# Mutating a minibinder against HypA

Target, the hydrogenase maturation factor HypA from Bacillota: MHELSITKHLLDYCIKKAEEQHAYRIQTIRLSIGQLKGIVPECIQVYLDMLSEDTIAEGAKIEAEFLPVRIRCRDCNQEGEITPHHLACPYCNSLRLQILSGKEFYIKSMEVDIDGNNGTASDHGLE

Starting minibinder, 74 residues: MEIYKKGNTIIFTWKSPSEIEKAKKAAHEIFNYDDDADPILEVDEGKKILEVYFFSKEDREDAYDYIKEKVKNF

Folding the sequences together gives this model.
Amino acid sequence: MHELSITKHLLDYCIKKAEEQHAYRIQTIRLSIGQLKGIVPECIQVYLDMLSEDTIAEGAKIEAEFLPVRIRCRDCNQEGEITPHHLACPYCNSLRLQILSGKEFYIKSMEVDIDGNNGTASDHGLE
Amino acid sequence: MEIYKKGNTIIFTWKSPSEIEKAKKAAHEIFNYDDDADPILEVDEGKKILEVYFFSKEDREDAYDYIKEKVKNF
Repeated sequence: MHELSITKHLLDYCIKKAEEQHAYRIQTIRLSIGQLKGIVPECIQVYLDMLSEDTIAEGAKIEAEFLPVRIRCRDCNQEGEITPHHLACPYCNSLRLQILSGKEFYIKSMEVDIDGNNGTASDHGLE
Repeated sequence: MEIYKKGNTIIFTWKSPSEIEKAKKAAHEIFNYDDDADPILEVDEGKKILEVYFFSKEDREDAYDYIKEKVKNF
């Protein structure tokens, strides 16, 4: 299962990063997911719940947003956003597209609990 | 912009804000290179660091060789 493997990788990474900050609990994992990745966030939550038992991530919530598919048309060289269900240039209807983004799996932030201090959501990344 | 390896991670660092988009572009090229690797990306623009975490060192090594060549043309 694709979501199971990704969820295992996500869990391992999140625990590693939380432990580097000396956190004892992960409350929320916020994801930004490219629309071409084909991931269902509810499946990630189910697998996380199963895999995180007896870890600092037990009970953590997955919050996800989706990122657009961005392309450059090889025929007219314009850049634009498209949907995964209609992969054509929005300007000239060409099917000759370069994918610029839309395959990401991105941790936007984590909320964690740290001894003697409240956890800070990290829109700035590594903290 | 500097690119180096650490553990199962490729790390991008930069000195100026003008290099942020170059670093993000480089990281996104890795997703285009290997759809099956499923790396995890994390950015801290304030600390000027972007990390790409791989499940295996073999996938990290293949991606590192690829991206080192790719960025020469940016």

The site combined a target helix carrying I6, H9, L10, Y13 and K17 with a strand carrying F105, Y106 and I107. Target K37, I99, L100 and the loop residues K103 and E104 lay alongside. All structures and binding outcomes here were computed by a predictive model, and none was measured experimentally. Each mutant was made from the template, meaning the best design up to that point, and compared with it. All mutations were in the binder.

## 1. E21K, E42H, V43I and Y53L

Together, E21K, E42H, V43I and Y53L raised predicted affinity greatly, and this mutant became the template. The starting design could not be placed reliably on the target, but now strands 3 and 4 had definite partners. Binder H42 hydrogen-bonded to target Y13 and lay against Y13 and I107. Binder I43 met target Y106, and binder L53 rested on target H9 and Y13. K21, in binder helix 1, made no lasting contact. The strand mutations plausibly suited this aromatic surface, though none was tested alone.

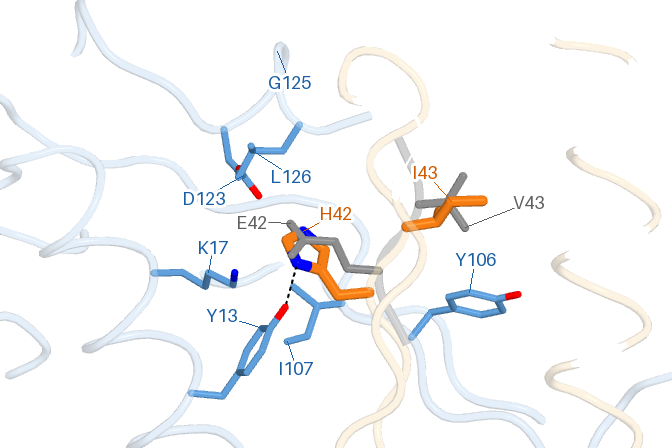
E42H and V43I, with old side chains in gray, new ones in orange, and target residues including Y13, Y106 and I107 in blue. Throughout, dashed lines are the polar contacts of just the one model drawn; the text follows the consensus of the predictions, so the two can differ.

## 2. F55W

The predicted effect of F55W was negative, so the template stood. In a binder loop, F55 had leaned on target I6 and H9, with a backbone hydrogen bond to H9. Tryptophan kept both neighbors and reached target S5, but lost that bond. The larger ring may have fitted less comfortably against the helix despite its longer reach.

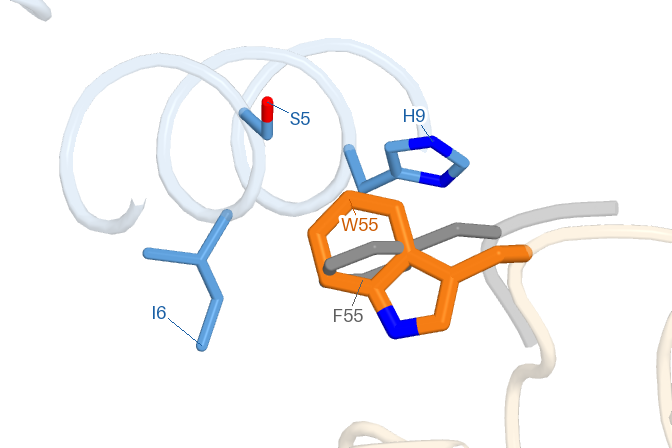
F55W beside target S5, I6 and H9.

## 3. P39A

P39A was predicted to stabilize the complex and was carried forward. The proline, in strand 3, had only grazed target K37 and F105, and alanine just brushed F105. Elsewhere, binder F31 gained contact with target E104 and the backbone of binder A37 hydrogen-bonded to target K37, while binder D38 lost its hydrogen bond to target H2. Removing proline's backbone constraint may have let the surrounding residues settle better.

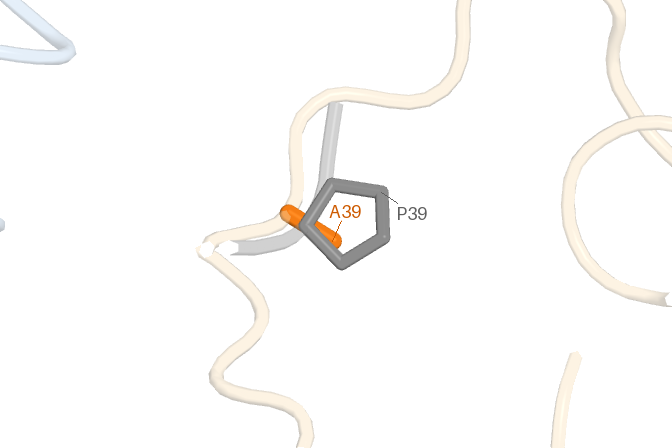
P39A, with no target residue near enough to draw.

## 4. D44Y and F55P

With D44Y and F55P, predicted affinity fell, and neither was kept. Binder position 44 in strand 3, previously without a stable partner, gained a hydrogen bond to target Y13, and binder H28 gained bonds to the backbone of target G102 and K103. However, proline at 55 only skimmed target H9, where phenylalanine had covered I6 and H9. The lost packing may have outweighed the new bonds, but the mutations were not separated.

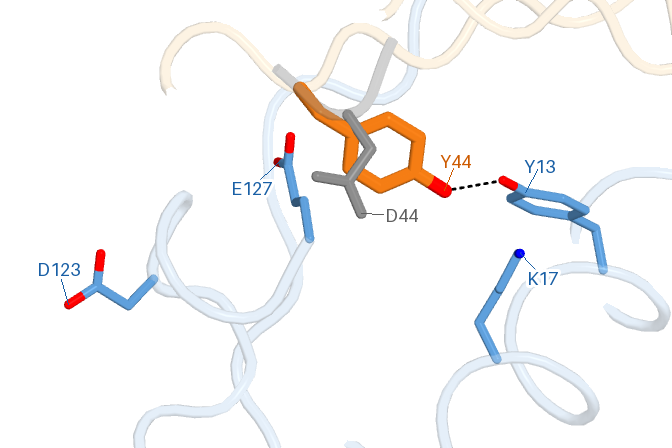
D44Y with target Y13, K17, D123 and E127.

## 5. K24Y, D35E, L41Y and D44K

Combining K24Y, D35E, L41Y and D44K had a strongly negative predicted effect, leaving the template unchanged. No reliable binding arrangement emerged. In the template, binder L41 had paired its backbone with target F105 and I107, as neighboring strands do in a sheet, and laid its side chain on Y106. Binder loop residue D35 had formed a salt bridge with target K103, whereas K24 and D44 had little or no contact. Disturbed strand pairing is one possible cause.

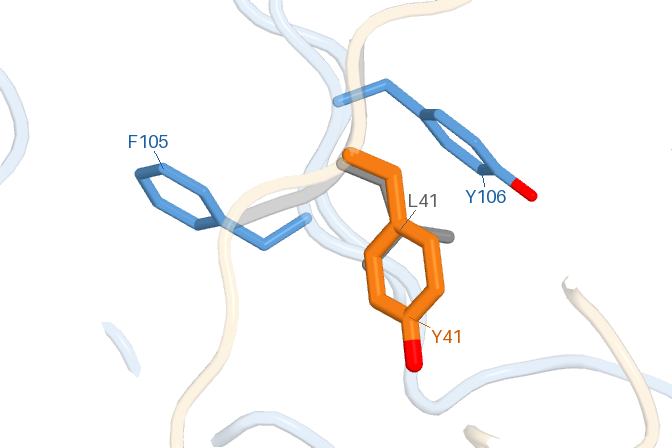
L41Y next to target F105 and Y106.

## 6. K24W, H42L, I43T and L50M

K24W, H42L, I43T and L50M were predicted to destabilize the complex severely and were discarded. The binder's position became uncertain. Of the replaced residues, H42 had been the most engaged, touching target Y13 and I107, and leucine could not reproduce its hydrogen bond to Y13. Binder K24 and L50 had only brushed target Y106, as binder I43 had target G125. That made H42L a reasonable but unproven suspect.

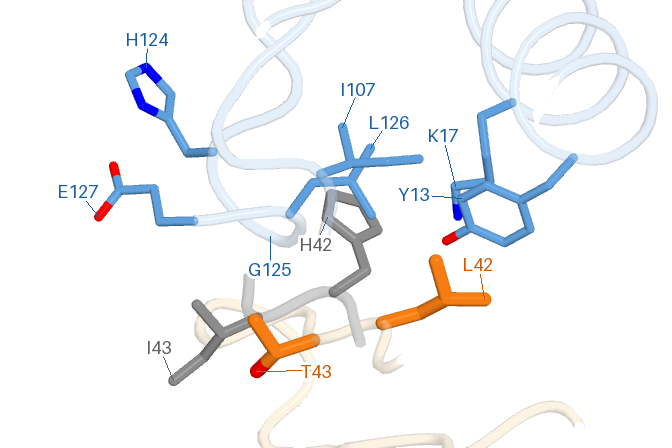
H42L and I43T among target residues including Y13, I107 and G125.

## 7. F55H

Predicted affinity fell with F55H, and the template kept phenylalanine. Histidine stayed against target H9 and hydrogen-bonded to it, but no longer reached target I6. Binder H28 also gained bonds to the backbone of target G102 and K103. A smaller, more polar ring probably made a poorer partner for the nonpolar I6, and the added bonds did not appear to compensate.

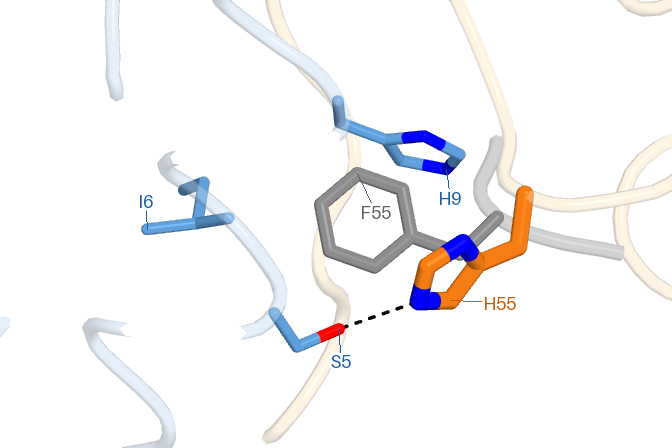
F55H alongside target S5, I6 and H9.

## 8. F31R

F31R had a negative predicted effect and was not retained. From helix 1, the phenylalanine had pressed against target K103 and E104, whereas arginine made only glancing contact with them. The backbone bond from binder A37 to target K37 also disappeared. Arginine formed no salt bridge with target E104, which suggests that these charged residues served here mainly as a packing surface.

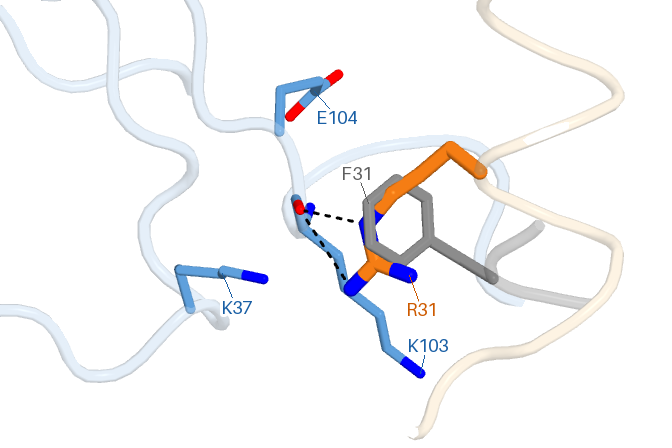
F31R near target K37, K103 and E104.

## 9. I40F

I40F lowered predicted affinity sharply, and the template stayed as it was. From strand 3, isoleucine had fitted between the target's helix and strand, touching I6, H9, L10, F105 and I107. Phenylalanine kept most of these but exchanged target I6 for Y13. Both side chains are hydrophobic, so the likely difficulty was shape, with a broad, flat ring in a space suited to a compact, branched group.

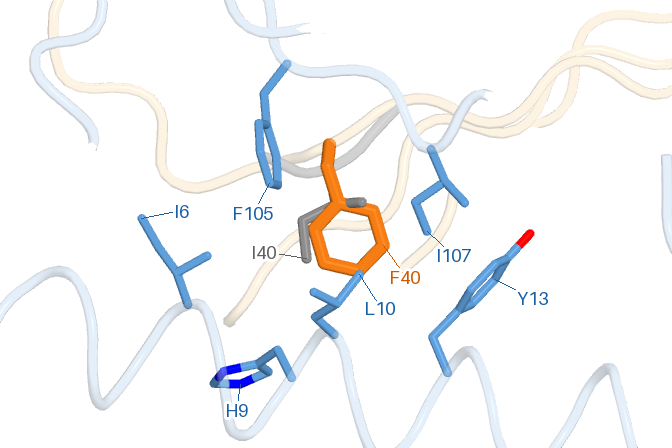
I40F amid target I6, H9, L10, Y13, F105 and I107.

## 10. D35E and L53N

The pair D35E and L53N was predicted to destabilize the complex greatly and was dropped. Glutamate preserved the loop's salt bridge to target K103 and added packing and a backbone hydrogen bond there, while binder H28 bonded to target Y106. In strand 4, asparagine kept leucine's contact with target Y13 but not H9, and binder I40 lost target I6. Poorer nonpolar coverage of the target helix seems the likelier cause, although L53N was not tested alone.

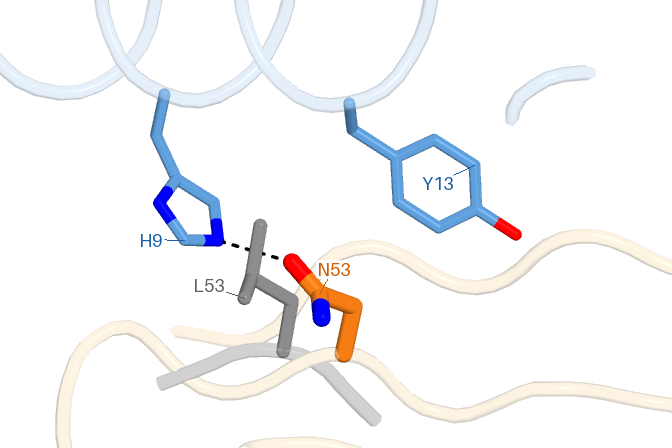
L53N with target H9 and Y13.

## 11. D38Y and L41H

For D38Y with L41H, the predicted effect was strongly negative, and neither entered the template. Loop position 38 remained marginal, brushing target K37 and now F105. Histidine at 41 still lay on target Y106 and bonded to the F105 backbone, but its backbone pairing with target I107 was gone. Binder A37 lost its bond to target K37, and binder I40 lost target I6. These changes suggest that strand 3 had become partly unseated.

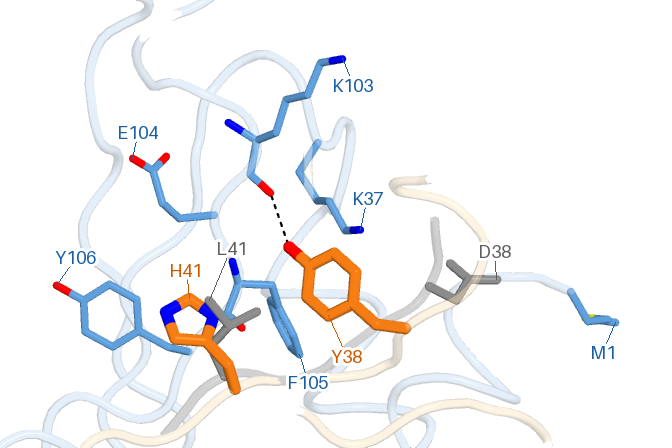
L41H and D38Y with target residues including K37, F105 and Y106.

## 12. H28E, I40P, H42E and I43V

Predicted affinity fell steeply with H28E, I40P, H42E and I43V, so all were set aside. The mutant had no dependable placement. Binder H28 had contacted target L100 and E104, binder I40 had filled the hydrophobic pocket, and positions 42 and 43 now reverted to their starting residues. Proline lacks a backbone NH and tends to disrupt strands, but any of these mutations could have contributed.

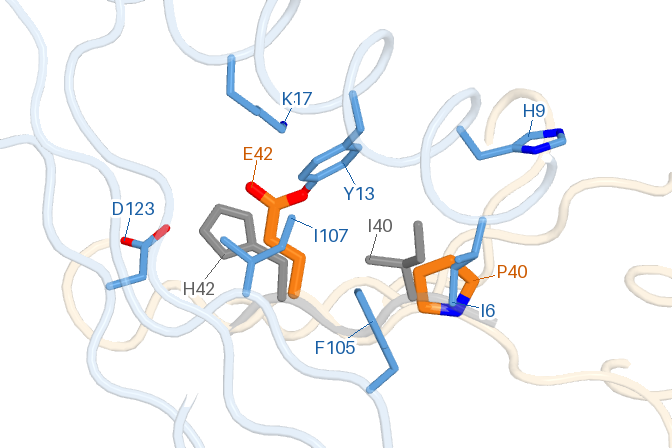
I40P and H42E laid onto the template's pose, with target residues including I6, H9, Y13, F105 and I107.

## 13. I40V

I40V alone caused a large fall in predicted affinity, and isoleucine was retained. Valine touched F105, Y106 and I107 on the target strand but lost I6, H9 and L10 on the target helix. Binder K6 also came near the like-charged target K16. Although only one carbon smaller, valine apparently could not span the pocket. Taken with I40F, this pointed to a narrow tolerance for size and shape.

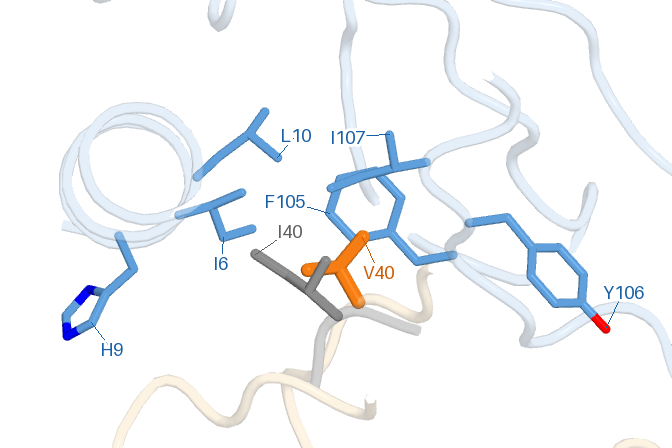
I40V amid target I6, H9, L10, F105, Y106 and I107.

## 14. K24Y, F31N, I40A and D44K

The mutant carrying K24Y, F31N, I40A and D44K showed a large negative predicted effect and was not adopted. Its docking could not be modelled with confidence. Binder K24 and D44 had been peripheral, but the other mutations removed the ring lying on target K103 and E104 and most of the side chain filling the pocket. The earlier single mutants at 31 and 40 made both losses plausible causes.

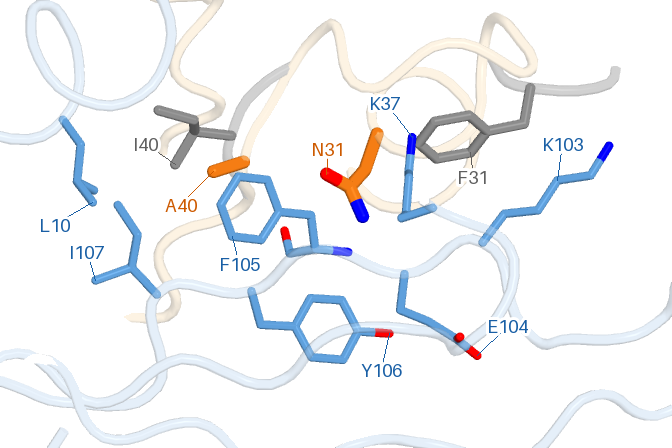
I40A and F31N with target residues including L10, K103, E104, F105 and I107.

## 15. K25R and L50A

With K25R and L50A, predicted affinity rose, and this mutant became the template. Position 25 in helix 1 had no lasting target contact before or after, and alanine in strand 4 gave up leucine's faint touch on target Y106. New hydrogen bonds appeared elsewhere, from binder H28 to target E104 and from binder N32 to the backbone of target I99. One or both mutations may have acted indirectly, by adjusting how helix 1 sat.

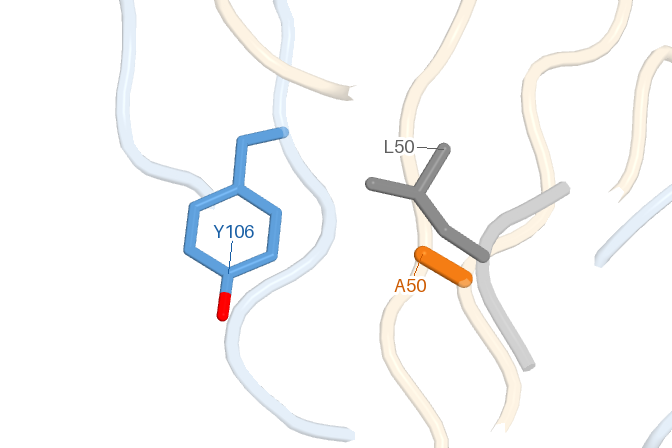
L50A beside target Y106.

## 16. S18K

S18K was predicted to destabilize the complex and was left out. Neither serine nor lysine at this helix 1 position engaged the target consistently, yet binder N32 lost its hydrogen bond to the backbone of target I99. A shift of the helix is conceivable, but the contacts did not show how the effect arose.

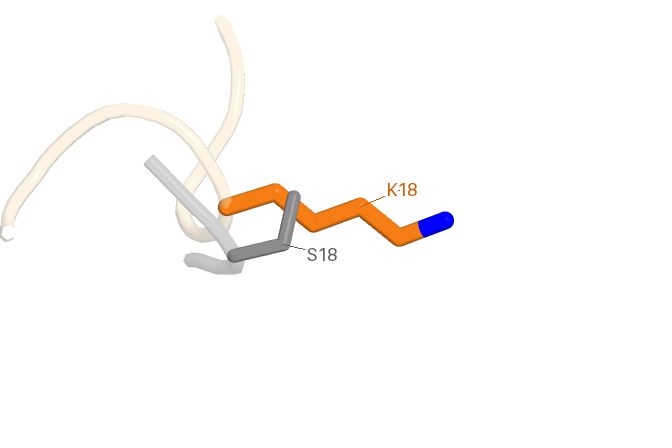
S18K, with no target residue within drawing range.

## 17. I49T and E58K

I49T and E58K together reduced predicted affinity greatly, and the template was kept. Neither position, in strand 4 and helix 2 respectively, had a steady target partner before or after. Binder K47 came near target K17, and the bond from binder N32 to target I99 was lost. Charge repulsion or altered packing within the binder may have contributed, though the contacts did not fully explain so large a fall.

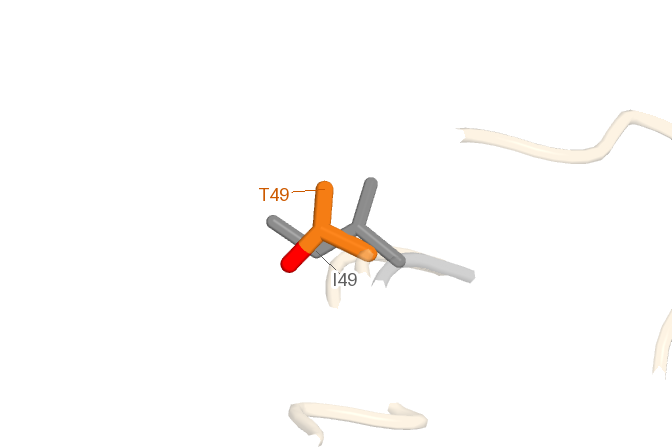
I49T, with no target residue close enough to show.

## 18. T9S and I20M

The predicted effect of T9S with I20M was negative, and neither was carried forward. These positions, in strand 2 and helix 1, made no persistent target contact in either form. Binder E51 gained packing on target Y13, but binder H28 no longer lay against target E104, and binder N32 lost its bond to target I99. The effect was probably indirect, through the seating of helix 1.

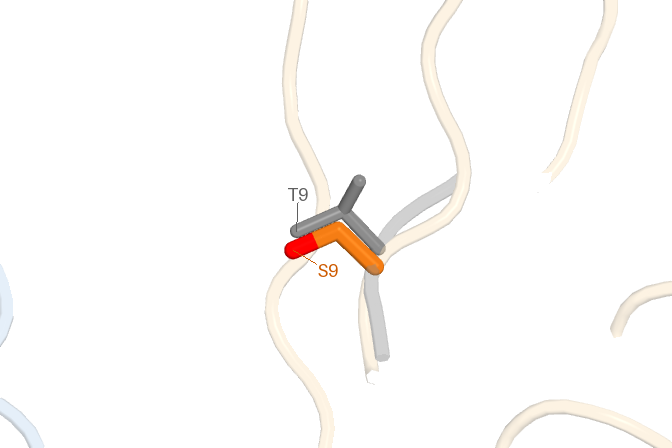
T9S, with no target residue near enough to appear.

## The final design

Mutant 15 was the best overall, carrying E21K, K25R, P39A, E42H, V43I, L50A and Y53L. Its predicted affinity was far above that of the starting design, and its interface was modelled with confidence.

Final sequence: MEIYKKGNTIIFTWKSPSEIKKAKRAAHEIFNYDDDADAILHIDEGKKIAEVLFFSKEDREDAYDYIKEKVKNF

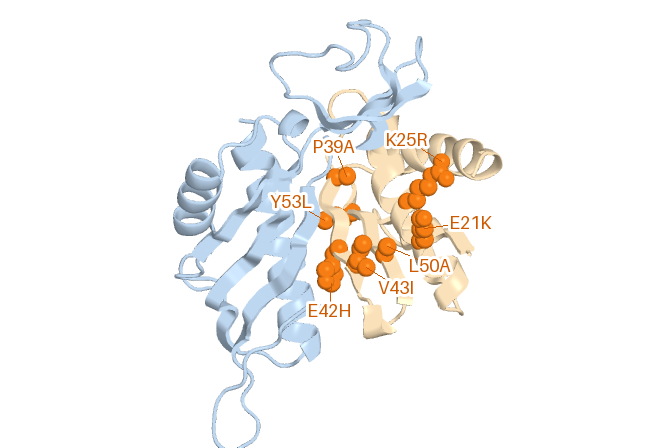
The whole final complex, with the target in pale blue, the binder in pale orange, and side chains that differ from the start as orange spheres.

## What this target wants from a binder

The predictions favored a binder strand paired with the target's strand, with binder L41 bonding to the backbone of target F105 and I107, and binder L41 and I43 resting on target Y106. Binder position 40 was best served by isoleucine, which bridged target I6, H9 and L10 to F105 and I107. Just before it, alanine was preferred to proline.

Along the target helix, the favored design placed phenylalanine at 55 against target I6 and H9, and leucine at 53 and a hydrogen-bonding histidine at 42 against target Y13. The support for positions 41, 42, 43 and 53 came only from combined mutations. On the other side, phenylalanine at 31 lay on target K103 and E104. Polar contacts completed the interface: binder H28 with target E104, binder N32 with target I99 and K103, binder D36 and the A37 backbone with target K37, and binder E51 with target Y13 and K17.

The predictions argued against enlarging or shrinking binder I40, replacing F31 or F55, disturbing the paired strand, or trading nonpolar packing for extra hydrogen bonds. They also argued against treating positions outside the interface as neutral, since mutations there moved predicted affinity in both directions.